Biochemist: The target is glutamate 5-kinase from unclassified Syntrophaceae, possibly one domain of it: MGTLFIPMAECLSSREYWIAFTLRSRGKLFIDDGARKAILENGKSLLPSGIERVEGEFAVGDPVLVIGSDGKAVAKGLVNYNAQELHKIQGLKSSKIEQVLGYKHYDEVIHRDNMAVQKGQKTRG

The starting nanobody, numbered sequentially like the target, is: DVQLVESGGGLVQPGGSLRLSCAASESILRILLMAWYRQGPGEQRELVAVITLSGITNYADSVKGRFTISRDNAKNMVYLLMSNLRPEDTAVYYCNRLGKGPWGQGTQVTVSS

In silico complex, binder last:
């Protein structure tokens, strides 16, 4: 049994570390190239318009993996909408959320403050 | 910022139980992560327990099986039920948004015979 080496943990806030390494994902959100770039390069939140596919069953606040077009994990984050809601709004502009759901709580599917981004770091999970 | 006020601490014998409360100044229905931390004498503040909005929890190894974090979103309360307390659990306990926002005054827990 080897010693776990996690040098990237020293560069993460304790909040990001907890999201990245402590929570087990309850689902996956597959995103387009634009959303991938926005998240990786600009630290942006994930919007419904960037989502191509939703997998899994999860509630509001549950952790999910964000998967890029290359099939690799981009981030892990906490969702503002459950799986059923995301199936309905995926691909839509945030301005269409209320029309589709009958209510709108957030513009973002995952807020940047609740996201741990995989910036080329090795993942041991 | 959401103000968080801790209460429920006190003096208890080893093996005893306490329930700590954390009252939020506004709704916690939009706060996805709530946590309890503790800081013992001469120690750095350490994470004890975390709870997500949906009720997913995680605990420090030192308290697993003895402590239970919970939240009552309708009442804007977060709780820490501490059982089988040990002298090593003596600390000031703080409620926080997992490192986000201001820290409260905390509530002192003292476990001594």
């Amino acid at each position: 049994m080897g010693t776990l080496f996690i040098p990237m943990a020293e560069c993460l806030s304790s909040r990001e570390y907890w999201i990245a390494f402590t929570l087990r994902s309850r689902g996956k959100l597959f995103i387009d190239d634009g959303a991938r770039k926005a998240i990786l390069e600009n630290g942006k939140s994930l919007l419904p318009s960037g989502i191509e596919r939703v997998e899994g069953e999860f509630a509001v606040g549950d952790p999910v993996l964000v998967i890029g077009s290359d099939g690799k994990a981009v981030a892990k984050g906490l969702v503002n909408y459950n799986a059923q809601e995301l199936h309905k709004i995926q691909g839509l502009k945030s301005s269409k959320i209320e029309q589709v759901l009958g209510y709108k709580h957030y513009d973002e599917v995952i807020h940047r403050d609740n996201m741990a981004v995989q910036k080329g770091q090795k993942t041991r999970g | 910022d959401v103000q968080l006020v801790e209460s429920g601490g006190g003096l208890v014998q080893p093996g005893g139980s306490l329930r700590l409360s954390c009252a939020a100044s506004e709704s916690i229905l939009r706060i996805l992560l709530m946590a309890w931390y503790r800081q013992g004498p001469g120690e750095q503040r350490e994470l004890v327990a975390v709870i997500t909005l949906s009720g997913i929890t995680n605990y420090a190894d030192s308290v697993k099986g003895r402590f239970t974090i919970s939240r009552d979103n309708a009442k804007n309360m977060v709780y820490l039920l501490m059982s089988n307390l040990r002298p090593e659990d003596t600390a000031v306990y703080y409620c926080n948004r997992l490192g986000k926002g201001p820290w409260g005054q905390g509530t002192q827990v003292t476990v001594s015979s």

Structural biologist: All structures and binding outcomes here are computed predictions, with no measurements behind them.

Biochemist: The first step gives the binder R30K, V50P, N58L and L98Q. What happens?

Structural biologist: It is predicted to bind more weakly than the start, which remains the parent. In CDR3, Q98 hydrogen-bonds to target R15 but loses leucine's packing against target W18. In CDR2, P50 keeps its contact with that tryptophan while L58 leaves it, and K30 in CDR1 only grazes target Y106. Covering less of the tryptophan may be costly, but the whole pose also shifts.

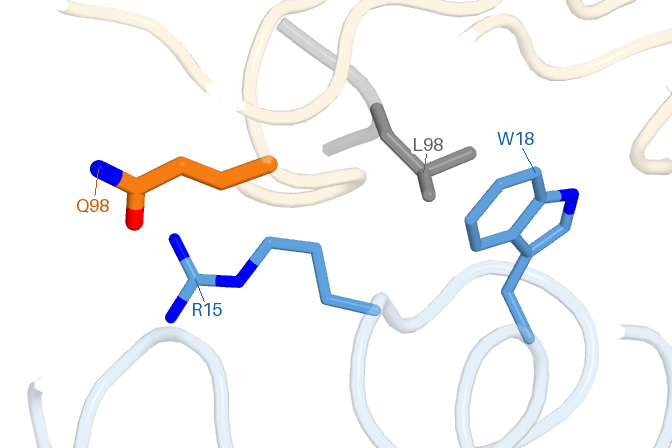
Binder L98Q beside target R15 and W18, with the old side chain gray, the new one orange and target residues blue. Only one of the repeated predictions is pictured each time, with dashes for its possible hydrogen bonds; some don't hold up in repeat predictions, and the text doesn't count them.

Biochemist: What about R97M and K100Y, both in CDR3?

Structural biologist: The pair is expected to hurt. The backbone hydrogen bond from position 97 to target R15 survives. Tyrosine at 100 removes a positive charge near that arginine, but also the salt bridge to target D113, which seems to matter more.

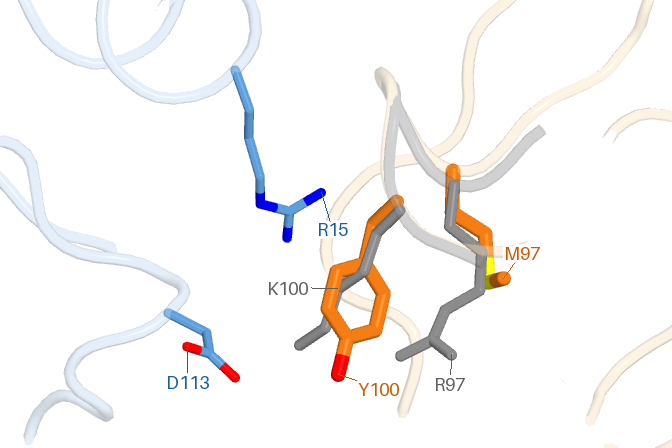
Binder K100Y and R97M with target R15 and D113.

Biochemist: And L33Y, T52Q, I56W and K100R?

Structural biologist: That variant is far inferior by the score. The parent's L33, in CDR1, lies against target W18 and L78, where a larger, more polar tyrosine might fit badly. With no reliable placement of the variant, that is only a guess.

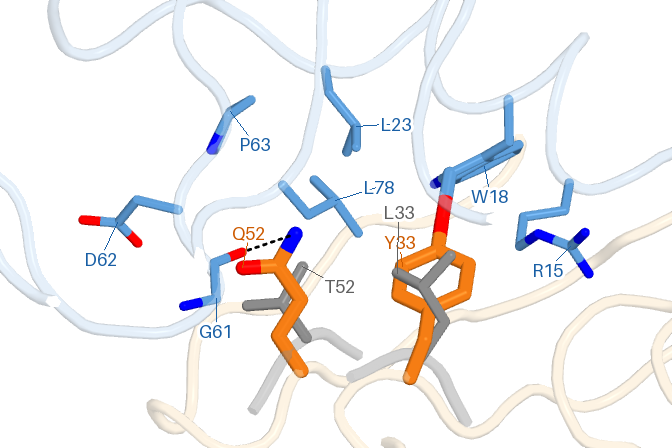
Binder L33Y and T52Q near target W18, L23, G61 and L78.

Biochemist: How do L33F, L53S, I56R and R97H fare?

Structural biologist: They make a poorer predicted binder. F33 reaches target R15, I19 and L23 but leaves W18, S53 gives up packing on target V60, and H97 loses the backbone bond to target R15. R56 forms a salt bridge with target D62, though close to the like-charged target R26. The losses apparently outweigh the gains.

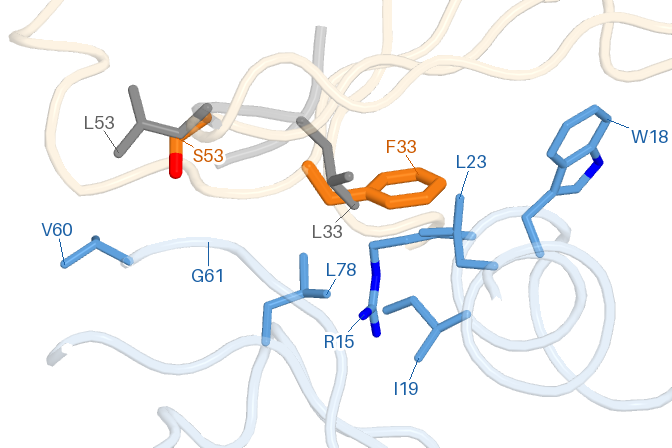
Binder L33F and L53S among target W18, I19, L23, V60 and L78.

Biochemist: Suppose the mutations are L29Y, V50W, S54N and I56W.

Structural biologist: Predicted binding is much weaker, and no dependable pose emerges. In the parent, V50 rests on target W18, I56 lies against target R26, and S54 hydrogen-bonds to target D62. Two tryptophans could crowd this face of CDR2, although neither is tested alone.

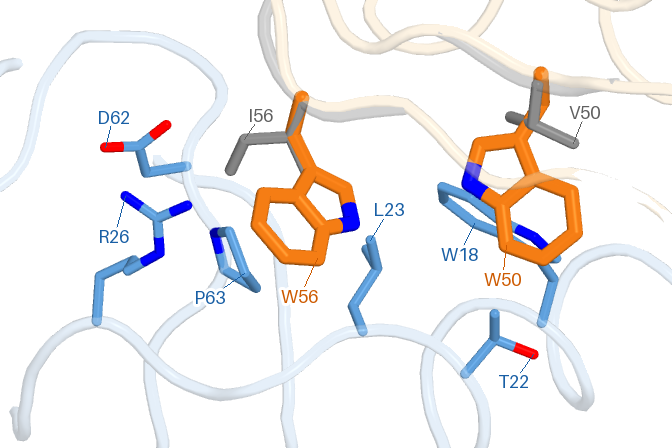
Binder I56W and V50W, laid onto the parent's pose, near target W18, R26 and D62.

Biochemist: What do L29D, L33I, R97D and K100S do?

Structural biologist: They are expected to hurt badly. The set removes the lysine that pairs with target D113 and alters the branching of the side chain on target W18 and L78. It also makes the binder more negative, but the complex is too uncertain to show which matters.

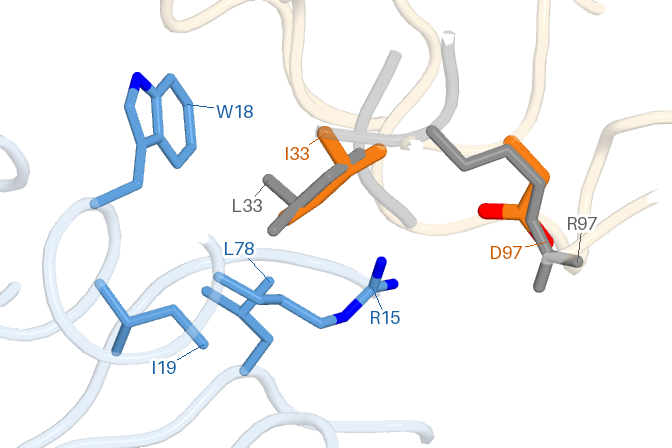
Binder L33I and R97D with target R15, W18, I19 and L78.

Biochemist: And L32F with V50T?

Structural biologist: This step is inferior by the score. In CDR1, F32 keeps leucine's contacts with target G61 and L78 and adds V60 and N80, while T50 still meets target W18. The contacts don't explain the decline.

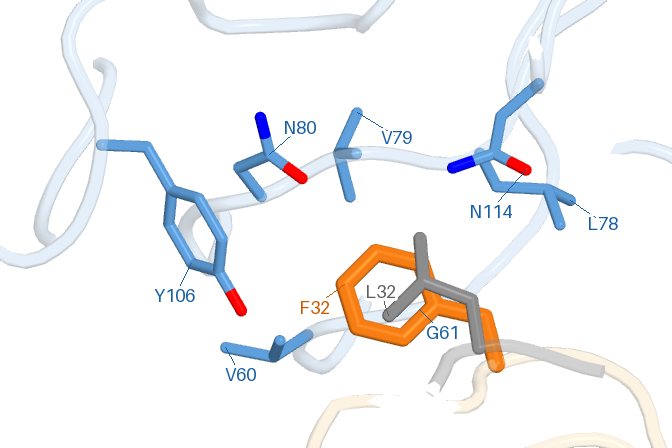
Binder L32F beside target V60, G61, L78 and N80.

Biochemist: What if two arginines become tryptophans, R30W and R97W?

Structural biologist: The design is predicted to bind more weakly. W30 still leans on target Y106, and W97 keeps the backbone bond to target R15. Elsewhere, binder N58 gains a hydrogen bond to the backbone of target T22, but binder L33 comes away from target W18, which may be the cost.

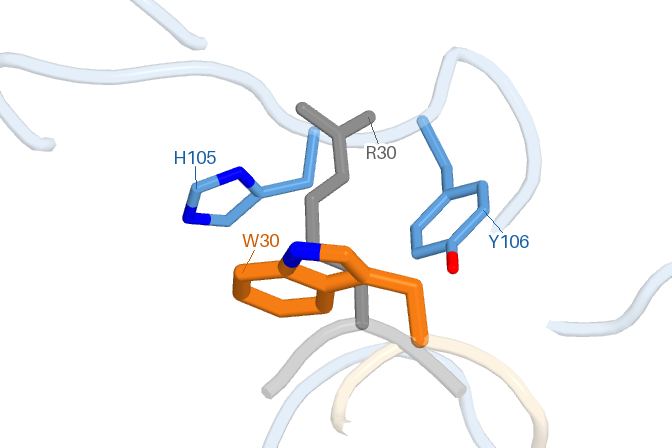
Binder R30W with target H105 and Y106.

Biochemist: How about L33Y, V50A, S54R and I56R?

Structural biologist: That is a far poorer predicted binder, without a trustworthy pose. Two of the parent's aliphatic contacts with target W18 change at once, and two arginines enter the stretch facing target D62 and R26. Disturbed packing and repulsion from R26 are both plausible.

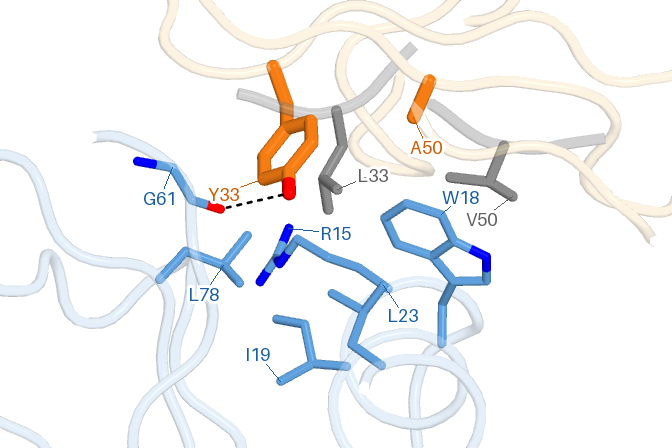
Binder L33Y and V50A near target W18, L23 and L78.

Biochemist: Now consider L29S, I31F, I56S and N58D.

Structural biologist: By the score, it is greatly inferior. The parent's L29 and I31 have no lasting target contact, whereas I56 touches target R26 and N58 touches target W18 and T22. The new contacts can't be established, so the cause stays open.

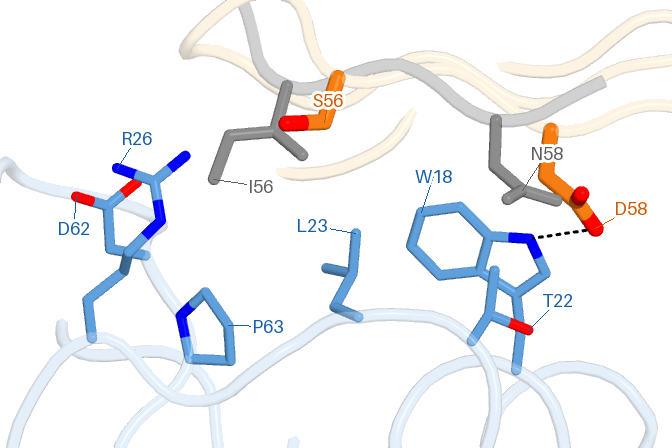
Binder N58D and I56S near target W18, T22 and R26.

Biochemist: What comes of R30Y, L33K, V50L and L53F?

Structural biologist: Much weaker binding is predicted, with no settled arrangement on the target. All four positions contact it in the parent. Lysine at 33 is one suspect, since burying a charge against target W18 and L78 would be expensive.

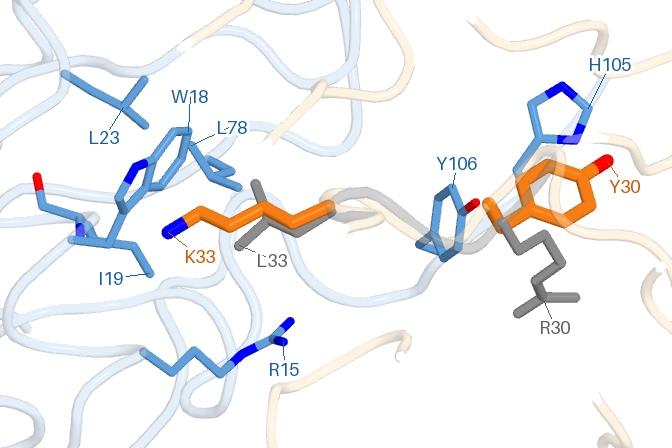
Binder L33K and R30Y, laid onto the parent's pose, near target W18, L78 and Y106.

Biochemist: And R30N, L32F, L98G and K100P?

Structural biologist: Together they are expected to hurt severely. The variant can't be placed with confidence, but glycine has no side chain to replace L98 against target R15 and W18, and proline cannot form a salt bridge with target D113. Both might also reshape CDR3.

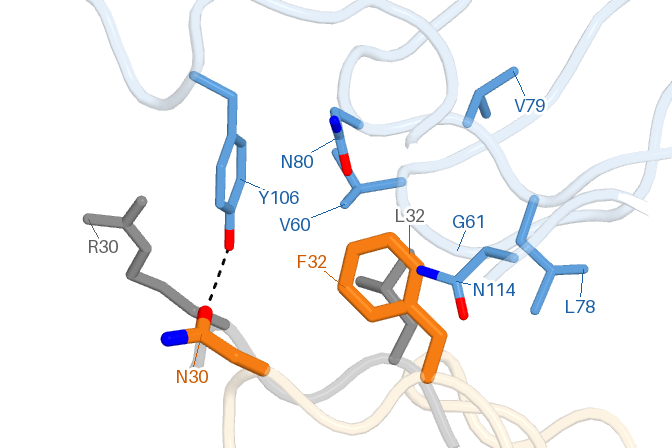
Binder L32F and R30N near target G61, L78 and Y106.

Biochemist: What about L32M, L53I, S54N and I56Y?

Structural biologist: This design is predicted to bind more tightly and becomes the parent. The flexible M32 keeps target G61 and L78 and extends to N80 and N114. N54 retains the hydrogen bond to target D62 and adds one to the backbone of target V60, as an amide is well equipped to do. Y56 trades target R26 for the hydrophobic L23, while I53 only brushes target V60 and G61. No single mutation can take the credit.

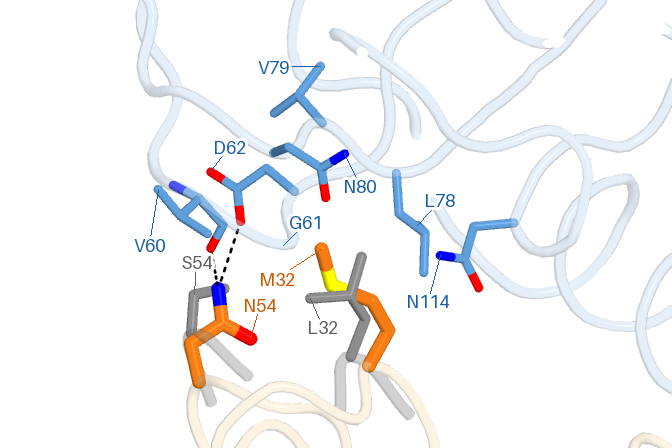
Binder L32M and S54N with target V60, D62, L78, N80 and N114.

Biochemist: From that parent, what do Y56I and L98I give?

Structural biologist: A much poorer predicted binder, whose pose is unresolved. The reversion removes the tyrosine lying on target L23, and isoleucine moves the branch point of the side chain facing target R15 and W18. Hydrophobicity alone seems insufficient at one or both positions.

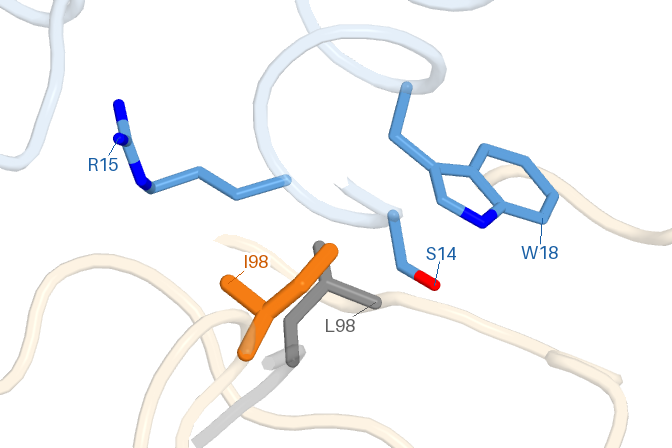
Binder L98I beside target S14, R15 and W18.

Biochemist: And L29A with N58D?

Structural biologist: The pair is expected to help, and both carry forward. Where N58 simply rests against target W18, D58 also hydrogen-bonds to it and touches target T22; a carboxylate suits the indole NH. A29, like the leucine, makes no stable contact. That points to D58, though it isn't isolated, and it also appeared in an earlier set that fared badly.

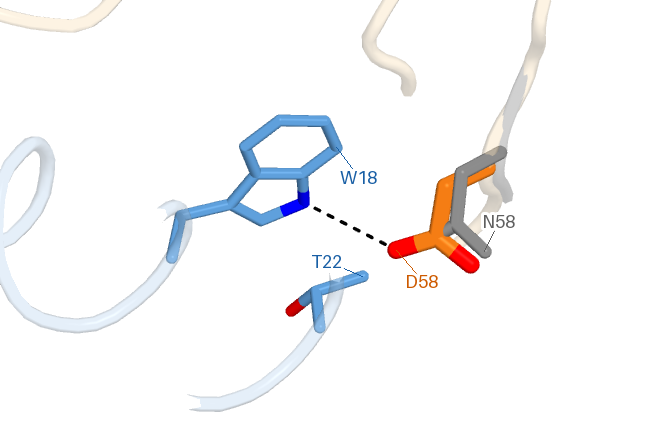
Binder N58D with target W18 and T22.

Biochemist: How does L98I do alongside K100P?

Structural biologist: It is far inferior to the parent by the score and yields no credible pose. Proline eliminates the charge that pairs with target D113. This is also another large drop involving L98I, so leucine's shape may matter against target R15 and W18, but each time a second mutation clouds the comparison.

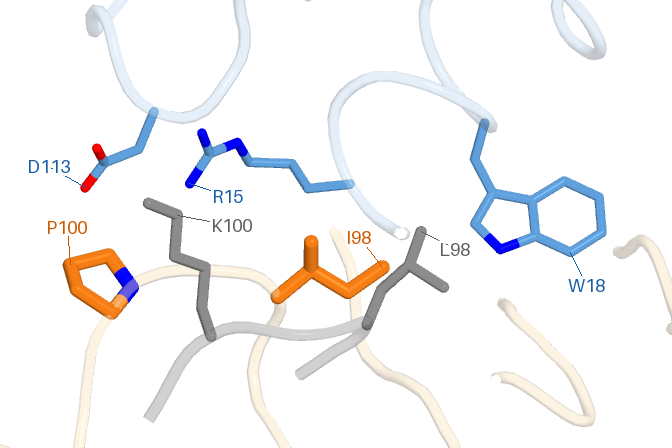
Binder L98I and K100P with target R15, W18 and D113.

Biochemist: What happens with S27Y, I28D, I53W and R97F?

Structural biologist: The result is a better predicted binder and the new parent. W53 packs against target V60 and G61, which isoleucine hardly reached; a flat ring can lie close over a glycine. CDR1 rearranges its contacts: Y27 takes up target Y106, and R30 leaves target H105 and Y106 to make a backbone hydrogen bond to target R15. A29 now touches target H111 and bonds through its backbone to target N114. D28 has no steady partner, and F97 preserves the backbone bond to target R15. The gain could come from CDR1, W53 or both.

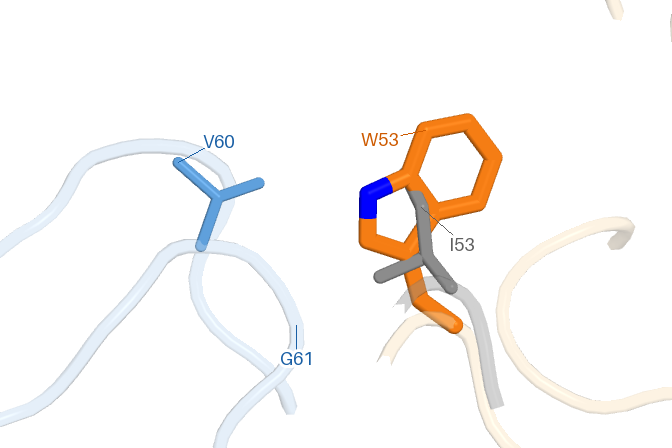
Binder I53W beside target V60 and G61.

Biochemist: And L33I, Y56E, L98Y and K100E?

Structural biologist: They are predicted to weaken binding greatly, leaving the placement uncertain. The parent's L33, Y56 and L98 all touch target W18, and all are replaced. E100 would also put a negative charge where lysine pairs with target D113, so repulsion may add to lost packing.

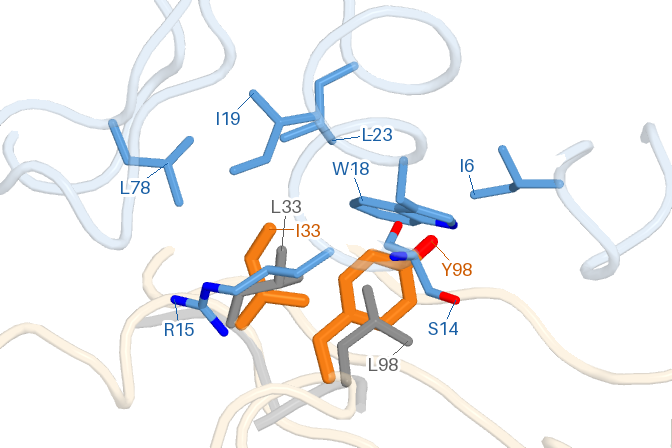
Binder L98Y and L33I, laid onto the parent's pose, near target R15, W18 and I19.

Biochemist: What about R30H, L33M, Y59P and L98W?

Structural biologist: That set is expected to hurt a great deal. In the parent, R30, L33 and L98 each pack against target R15 and make a backbone hydrogen bond to it. New side chains could upset that arrangement, and proline at 59, a position without steady target contact, could distort CDR2. There is no reliable pose to decide.

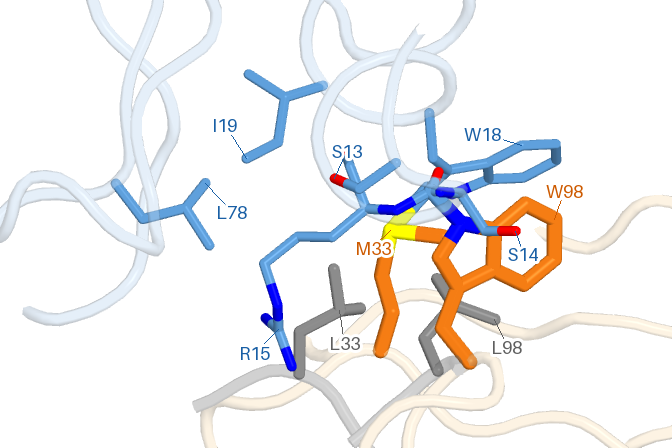
Binder L98W and L33M near target R15, W18, I19 and L78.

Biochemist: Which design is best overall?

Structural biologist: The one carrying S27Y, I28D, L29A, L32M, L53W, S54N, I56Y, N58D and R97F. It is far superior to the start by the score, and its interface is confidently predicted: DVQLVESGGGLVQPGGSLRLSCAASEYDARIMLMAWYRQGPGEQRELVAVITWNGYTDYADSVKGRFTISRDNAKNMVYLLMSNLRPEDTAVYYCNFLGKGPWGQGTQVTVSS

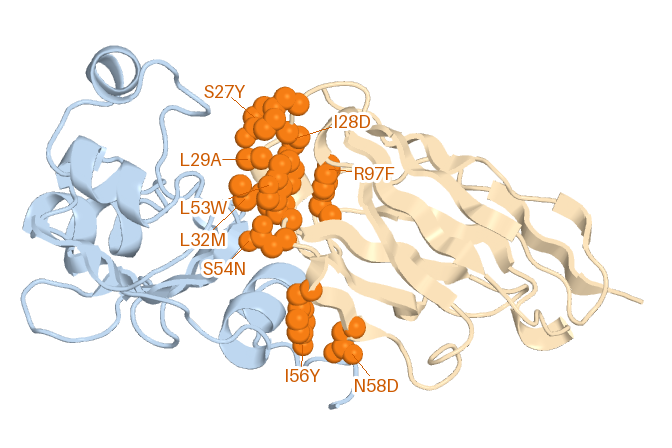
The final complex, with the target pale blue, the binder pale orange and side chains that differ from the start as orange spheres.

Biochemist: So what does this target want from a binder?

Structural biologist: The predictions favor hydrophobic cover for target W18, supplied by binder L33, V50, T52, Y56 and L98, and backbone hydrogen bonds to target R15 from positions 30, 33, 97 and 98. Several side chains preserve that bond at 97. They also favor lysine at 100, paired with target D113.

Along target V60 to D62, the preferred combination is a flexible methionine at 32, a broad aromatic at 53 and a hydrogen-bonding amide at 54. In CDR1, it is tyrosine at 27 against target Y106 and a small residue at 29 beside target H111 and N114. Binder D58 is less certain, since its contacts don't persist in the final interface.

The predictions argue against replacing L33, V50, L98 or K100: every set that does so scores lower, even with conservative substitutions. Because the mutations all come in groups, these preferences are firmer for the combinations than for any one residue.